# Mutating a nanobody against a DUF4352 domain-containing protein

The target is a DUF4352 domain-containing protein from uncultured Acetatifactor sp.

Target sequence: MKIPRSYEEPQEETKDKYHVGDTWENKTLRMTYTSCYEFTEYNQYNAPADGNKIICAEFEFENIGSSDTTVMYTDFHGYADGYEVNQSYAPDGTGMDFSVKMSAGRKGTGKVAFEVPEGAQEIEIEFSPNFWTSENVIFVYE

Starting nanobody, numbered sequentially along the chain: QVQLVESGGGLVQAEGSLRLSCLVSGDTSGIIEAGWYRQAPGKQREFVARISKSGSIAYADSVRGRFTISKDNSKKTLYLQMGSLQPEDTAVYYCRLLSYGIYWGQGTQVTVSS

Predicted complex (target, then binder):
């Protein structure tokens, strides 16, 4: 008995995007998208604005180049339905601090958080590996 | 160890156009943001346009719709395309980088005649 082949049309643009468990790399940096989730353990003083929520994404980095490298929180930008959203510092120690610094061959981890509208349909996290590139990396929150 | 060299300034008639260039050399691996500022005689230096590492772009309200910031990654050059120039745009234009510090070019003069 043949197992039926599942037919799936390639999704537009989602094939060029990264999902939890995926790895991206260039000549100097390897980056794995390890998890994403909604952060709900805030209190009344650091809660998101009414109608918003806080989402988090976690990454593992490896310096596969020969020189020191740094990944900073400013390398990440969040988008909700095409509009840029603000980073959130609500989770204690959860956003990327100021930097994840790695000498050659070393690894690091980081977490970024964003405040997004609760009804947002398409939430994306964009990583910029260096200033002189047009190829930003897109991670899908799902 | 970043060096910035602006070029492309000059004298232009009102409603004219110029493109400024900022050649970036040295250690460029740490750049977070690049932009253009200007200083008219007797005034403080003011923001004109910026582009972040992620590609986010912002403009001063006074230039929005008339000026366009861009970059050529292979040439490591930042551009400011200035259109619909007015006498009020007369200033020294400075390239600025935010990296491990703040770096400025020496500036290029733009003069818009009425």
């Amino acid at each position: 008995m043949k197992i039926p082949r599942s037919y799936e049309e390639p999704q537009e643009e989602t094939k060029d995007k990264y999902h939890v468990g995926d790895t991206w790399e260039n000549k100097t940096l390897r980056m794995t998208y390890t998890s994403c989730y909604e952060f709900t353990e805030y209190n009344q003083y650091n809660a998101p604005a009414d109608g918003n929520k806080i989402i988090c994404a976690e990454f593992e980095f490896e310096n596969i180049g020969s020189s020191d490298t740094t990944v900073m929180y400013t390398d990440f930008h969040g988008y909700a339905d095409g509009y840029e959203v603000n980073q959130s510092y609500a989770p204690d120690g959860t956003g990327m601090d100021f930097s994840v610094k790695m000498s050659a061959g070393r690894k690091g981890t980081g977490k970024v958080a964003f405040e997004v509208p609760e009804g947002a349909q398409e939430i994306e996290i964009e990583f910029s590996p260096n200033f002189w590139t047009s190829e930003n990396v897109i991670f899908v929150y799902e | 160890q970043v060096q910035l060299v602006e070029s492309g300034g000059g004298l232009v008639q009102a409603e004219g156009s110029l493109r400024l260039s900022c050649l970036v050399s040295g250690d460029t691996s740490g750049i977070i943001e690049a932009g253009w500022y200007r200083q008219a005689p007797g005034k403080q230096r003011e923001f004109v346009a910026r582009i972040s590492k992620s590609g986010s772009i912002a403009y001063a309200d006074s230039v929005r719709g008339r000026f366009t910031i861009s970059k050529d990654n292979s040439k490591k050059t930042l551009y400011l395309q200035m259109g619909s120039l007015q006498p009020e745009d007369t200033a020294v234009y400075y390239c600025r980088l935010l990296s491990y510090g703040i770096y400025w070019g020496q500036g290029t003069q733009v003069t818009v005649s009425s």

Every structure and outcome here is a computational prediction, with nothing measured in the lab.

## Step 1: serine 52 to isoleucine

The nanobody's Ser52, in CDR2, only grazes the target's Phe131. The mutation is computed to be neutral, so the starting design remains the incumbent, our best so far. Isoleucine brushes the target's His77 and Phe131, probably too lightly to matter.

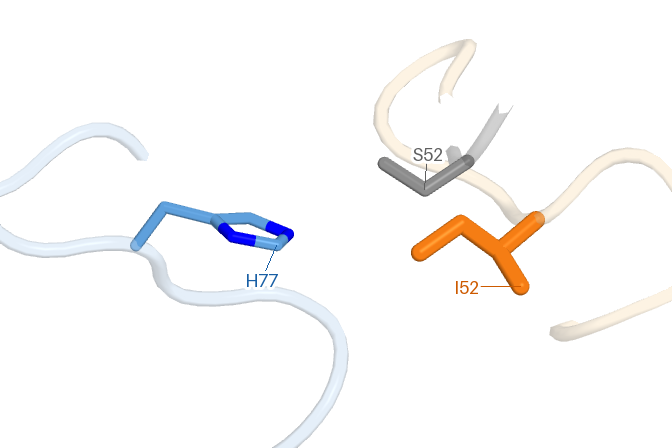
Serine 52 to isoleucine near His77, with the old side chain gray, the new one orange and target residues blue. In every panel, a dashed line is a polar contact in that particular model; the text follows the consensus of the predictions, so the two can differ.

## Step 2: tyrosine 100 to proline

Tyr100, in CDR3, has no lasting contact with the target. Proline is computed to make no real difference and is not kept. It makes no steady contact either, and framework Lys71 loses its hydrogen bond to the target's Thr133 backbone at no apparent cost.

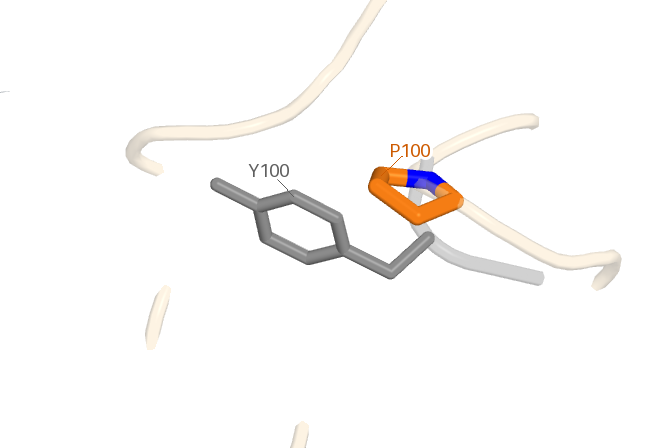
Tyrosine 100 to proline, with the old binder laid onto the new pose and no target residue close enough to draw.

## Step 3: serine 56 to glycine

Ser56, in CDR2, does not consistently reach the target. The computed effect is again neutral, and the incumbent stands. Glycine adds no contact, and the same Lys71 bond disappears, suggesting that it is dispensable.

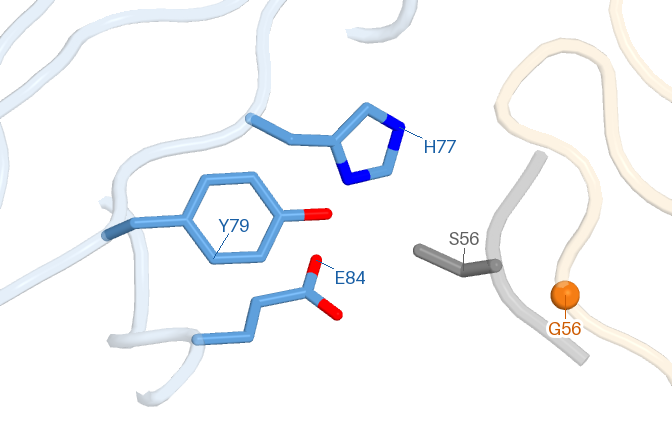
Serine 56 to glycine, with the target's His77, Tyr79 and Glu84.

## Step 4: lysine 53 to arginine

Lys53, in CDR2, forms a salt bridge with the target's Asp75 and lies against Ser128, Asn130 and Phe131. This mutation is computed to be favorable and gives a new incumbent.

Arginine keeps the salt bridge and the packing along that loop, adds Pro129, and hydrogen-bonds to the target's Thr70 backbone. Its broad guanidinium group can serve several partners at once, which may explain the gain. Elsewhere, Ser54 and Ser56 gain hydrogen bonds to the target's Thr74 backbone and His77, respectively, and Tyr100 reaches its Asp68, while Lys71 releases Thr133.

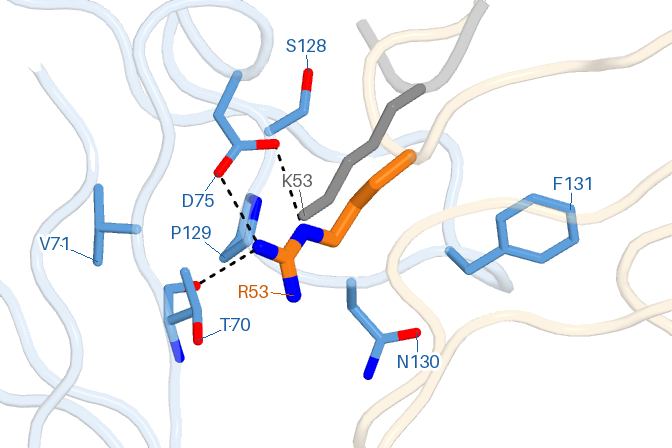
Lysine 53 to arginine among the target's Thr70, Asp75 and Ser128 through Phe131.

## Step 5: serine 54 to proline

Ser54, in CDR2, hydrogen-bonds to the target's His77 and Thr74 backbone and rests against Asp75. Proline is computed to be unfavorable and is dropped. The variant has no reliable pose to inspect, but proline lacks both a hydroxyl and a backbone NH, and its ring may fit this turn poorly.

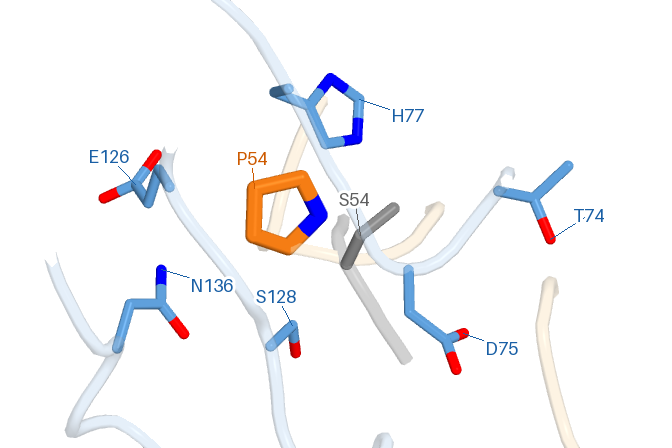
Serine 54 to proline near the target's Thr74, Asp75 and His77.

## Step 6: isoleucine 31 to tyrosine and isoleucine 51 to methionine

Ile31, in CDR1, sits against the target's Phe131 and Trp132, while Ile51, in CDR2, meets Phe131. Together the mutations are computed to be strongly unfavorable, and both are discarded. The model cannot place this variant with confidence. Tyrosine might crowd the two target rings, but its effect cannot be separated from methionine's.

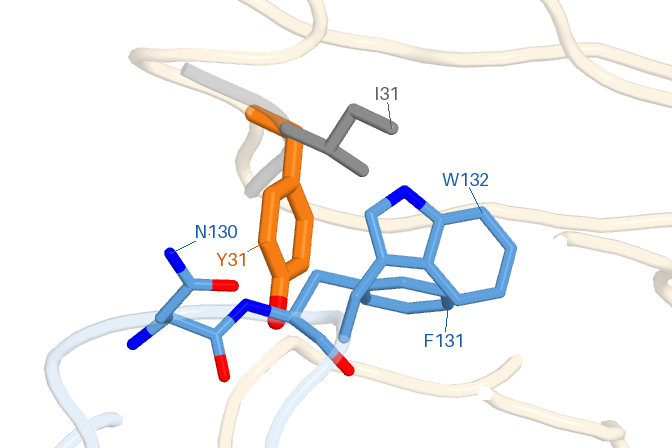
Isoleucine 31 to tyrosine near the target's Asn130, Phe131 and Trp132, with the variant laid onto the earlier pose.

## Step 7: serine 54 to threonine

The incumbent's Ser54 still contacts the target's Thr74, Asp75 and His77. Threonine is computed to be highly unfavorable, so serine stays. No dependable pose emerges. Since threonine retains a hydroxyl, its extra methyl is the likely problem, and proline's result is also consistent with a tight fit here.

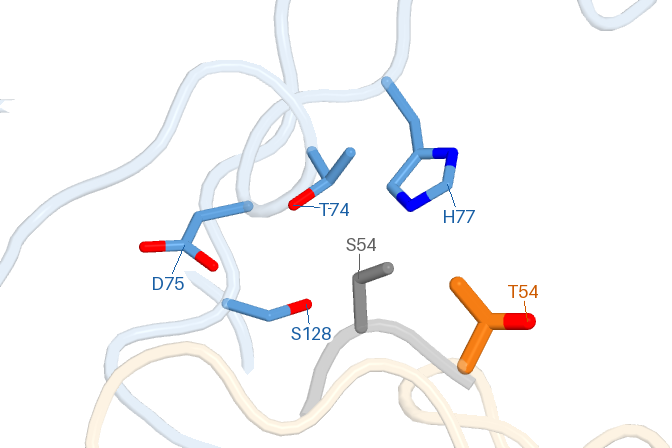
Serine 54 to threonine beside the target's Thr74, Asp75, His77 and Ser128.

## Step 8: arginine 53 to glutamine

Arg53 links the target's Asp75, the Thr70 backbone and the loop from Ser128 to Phe131. The mutation is computed to be very unfavorable and is set aside. The binding pose becomes uncertain. Glutamine can donate hydrogen bonds but is shorter and uncharged, so the salt bridge and reach shared by lysine and arginine probably matter.

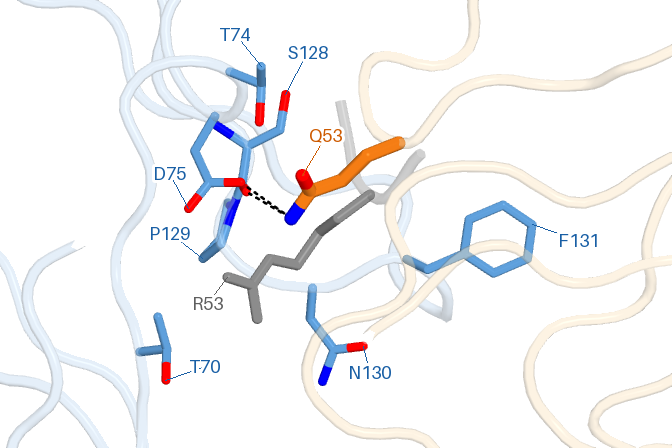
Arginine 53 to glutamine among the target's Thr70, Asp75 and Ser128 through Phe131.

## Step 9: isoleucine 32 to histidine

Ile32, in CDR1, touches only the target's Met72. Histidine is computed to be strongly favorable, and this variant becomes the incumbent.

The ring packs against the target's Thr70, Val71 and Met72 and hydrogen-bonds to both Asp75 and the Thr70 backbone. It likely suits this spot because it preserves the packing while satisfying polar groups that isoleucine cannot. Arg53 now also packs against Asp75, and CDR3's Leu98 meets Met72. Arg53, Ser54 and Ser56 give up the hydrogen bonds they gained in step 4.

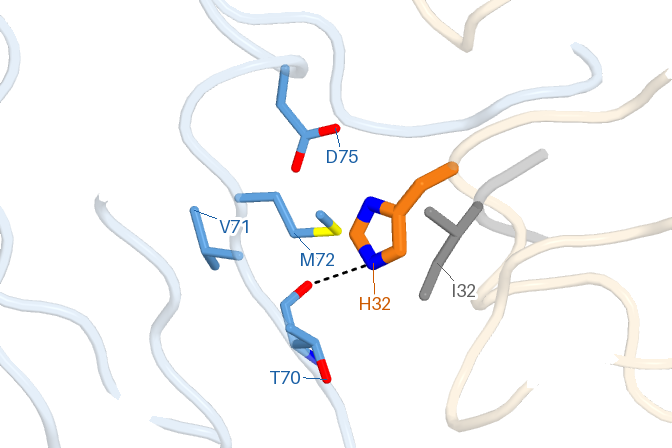
Isoleucine 32 to histidine with the target's Thr70, Val71, Met72 and Asp75.

## Step 10: isoleucine 51 to arginine

Ile51 leans on the target's Phe131. Arginine is computed to be neutral and is not adopted. It only skims that ring, and CDR1's Thr28 loses a hydrogen bond to the target's Trp132, so neither contact appears decisive.

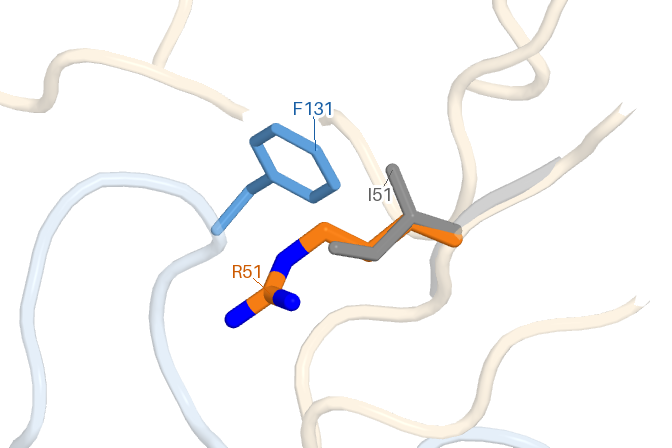
Isoleucine 51 to arginine beside the target's Phe131.

## Step 11: tyrosine 100 to asparagine

Tyr100 now rests on the target's Asp68 and Thr69. The computed outcome is essentially unchanged, and tyrosine stays. Asparagine holds neither contact, which suggests that this packing contributes little.

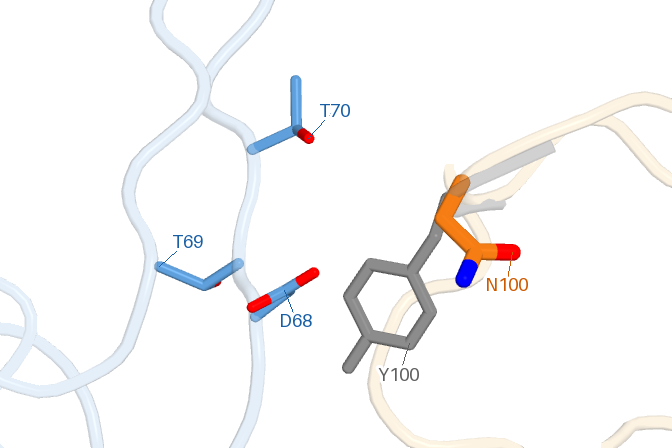
Tyrosine 100 to asparagine near the target's Asp68, Thr69 and Thr70.

## Step 12: isoleucine 31 to valine and tyrosine 100 to asparagine

Ile31 contacts the target's Phe131 and Trp132, and Tyr100 its Asp68 and Thr69. The pair is computed to be neutral, leaving the incumbent in place. Valine keeps only Phe131, Asn100 has no steady partner, and Thr28's hydrogen bond and Lys71's packing with Trp132 both go. As asparagine alone was neutral, a smaller hydrophobic residue seems adequate at 31.

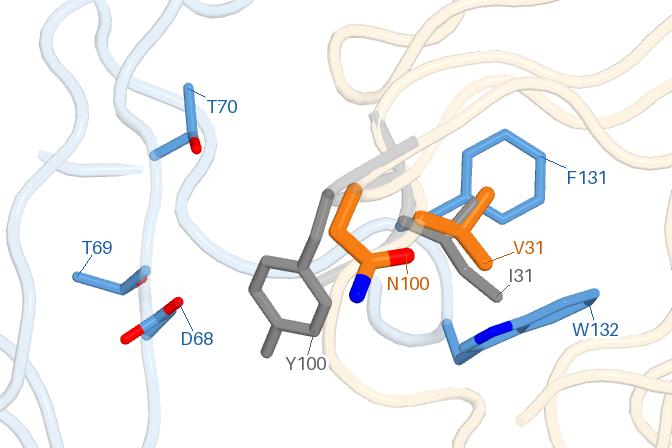
Isoleucine 31 to valine and tyrosine 100 to asparagine, with the target's Asp68 through Thr70, Phe131 and Trp132.

## Step 13: isoleucine 31 to phenylalanine and serine 54 to glutamate

Ile31 lies against the target's two aromatic rings, while Ser54 touches and hydrogen-bonds to its His77. This combination is computed to be markedly unfavorable and is dropped. There is no trustworthy pose, and either mutation could be responsible: phenylalanine may be too bulky, and glutamate brings size and negative charge close to the target's Asp75.

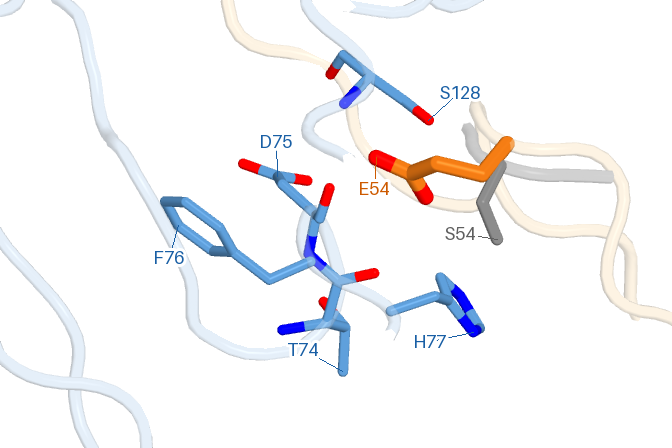
Serine 54 to glutamate near the target's Thr74, Asp75 and His77, with the variant laid onto the earlier pose.

## Step 14: arginine 53 to glutamine

With His32 present, Arg53 still pairs with the target's Asp75 and lines Ser128 through Phe131. Once more glutamine is computed to be strongly unfavorable, and arginine is retained. The pose is again unresolved, so His32's bond to Asp75 apparently cannot replace the long, charged side chain.

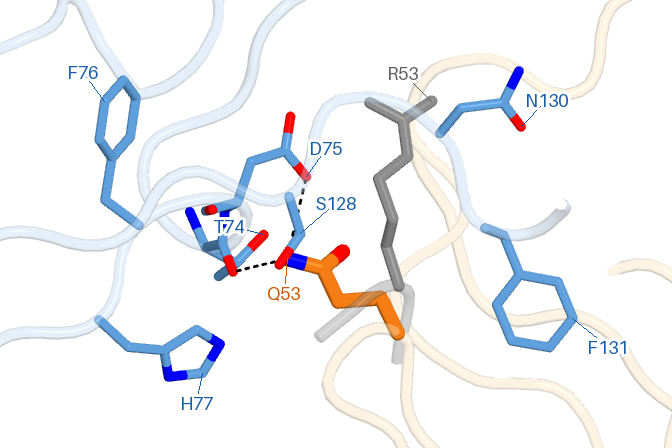
Arginine 53 to glutamine near the target's Asp75, Ser128, Asn130 and Phe131.

## Step 15: isoleucine 31 to serine

Ile31 offers a nonpolar surface to the target's Phe131 and Trp132. Serine is computed to be unfavorable and is not carried forward. It still touches Phe131 and hydrogen-bonds to Trp132, while Thr28 loses its own bond to that residue. Valine was tolerated despite the same Thr28 loss, so the cost probably comes from reduced hydrophobic cover.

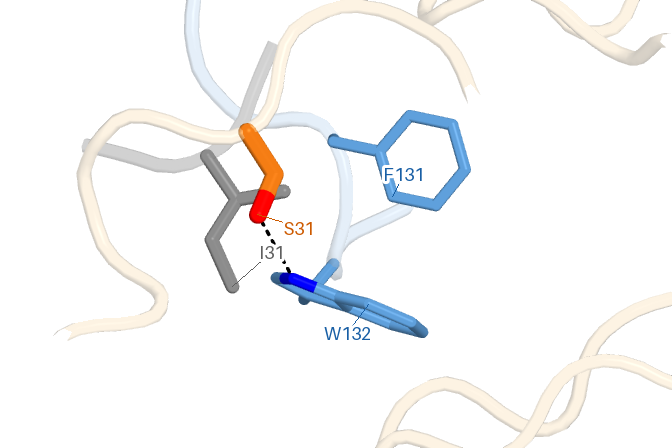
Isoleucine 31 to serine beside the target's Phe131 and Trp132.

## Step 16: isoleucine 51 to arginine and serine 52 to isoleucine

Ile51 packs against the target's Phe131, which Ser52 only grazes. The double mutation is computed to be favorable and becomes the incumbent.

Arg51 now rests on Phe131, Ile52 lightly touches the target's Thr74, His77 and Phe131, and Thr28 loses a hydrogen bond to Trp132. Each mutation was neutral alone, although Ile52 was tested only in the starting design. They may cooperate, but these sparse contacts do not explain the gain.

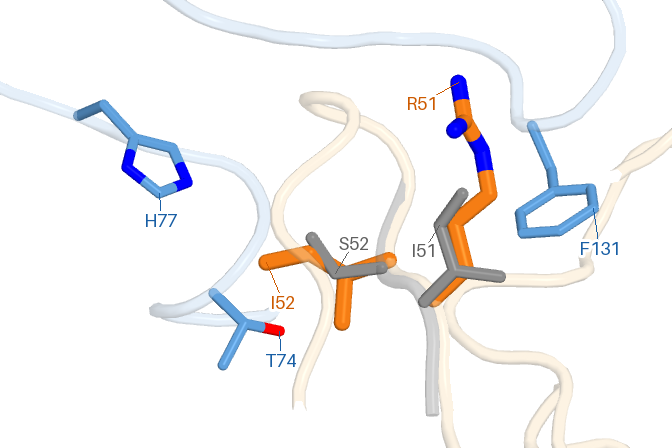
Isoleucine 51 to arginine and serine 52 to isoleucine, with the target's Thr74, His77 and Phe131.

## What this target wants from a binder

The best design carries His32, Arg51, Ile52 and Arg53. It is computed to be far more favorable than the start, with moderate confidence in the predicted interface.

Final sequence: QVQLVESGGGLVQAEGSLRLSCLVSGDTSGIHEAGWYRQAPGKQREFVARRIRSGSIAYADSVRGRFTISKDNSKKTLYLQMGSLQPEDTAVYYCRLLSYGIYWGQGTQVTVSS

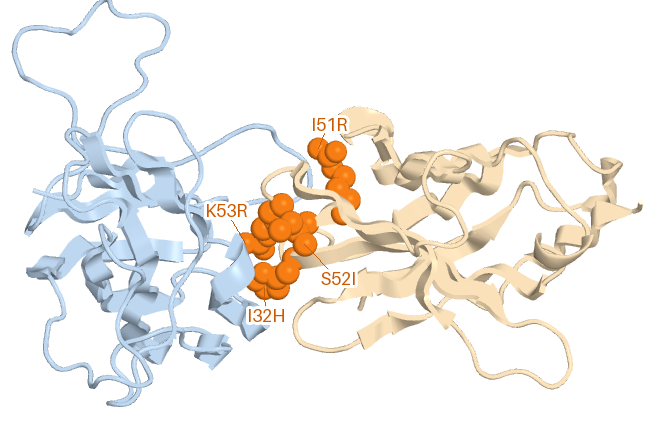
The final complex, with the target pale blue, the binder pale orange and side chains that differ from the start as orange spheres.

The predictions favor a binder that engages the target's Asp75 while enclosing its Phe131 and Trp132. Position 53 needs a long, positive side chain, preferably arginine, to pair with Asp75 and follow the Ser128 to Phe131 loop. At 32, histidine supplies both packing on the target's Met72 and hydrogen bonds to its Asp75 and Thr70 backbone. Position 54 is best left as serine, beside the target's His77.

At 31, the predictions favor a modest hydrophobic residue, isoleucine or valine, against the target's aromatic pair. The nanobody's Val24, Thr28, Ala34, Lys71, Asn73 and Lys76 also line those rings but were never varied. Arg51 and Ile52 are best taken together, while positions 56 and 100 seem tolerant.

The mutations to avoid, on these predictions, are glutamine at 53, proline or threonine at 54, and serine at 31. Aromatics at 31, methionine at 51 and glutamate at 54 are suspect, though each appeared only in a double mutant.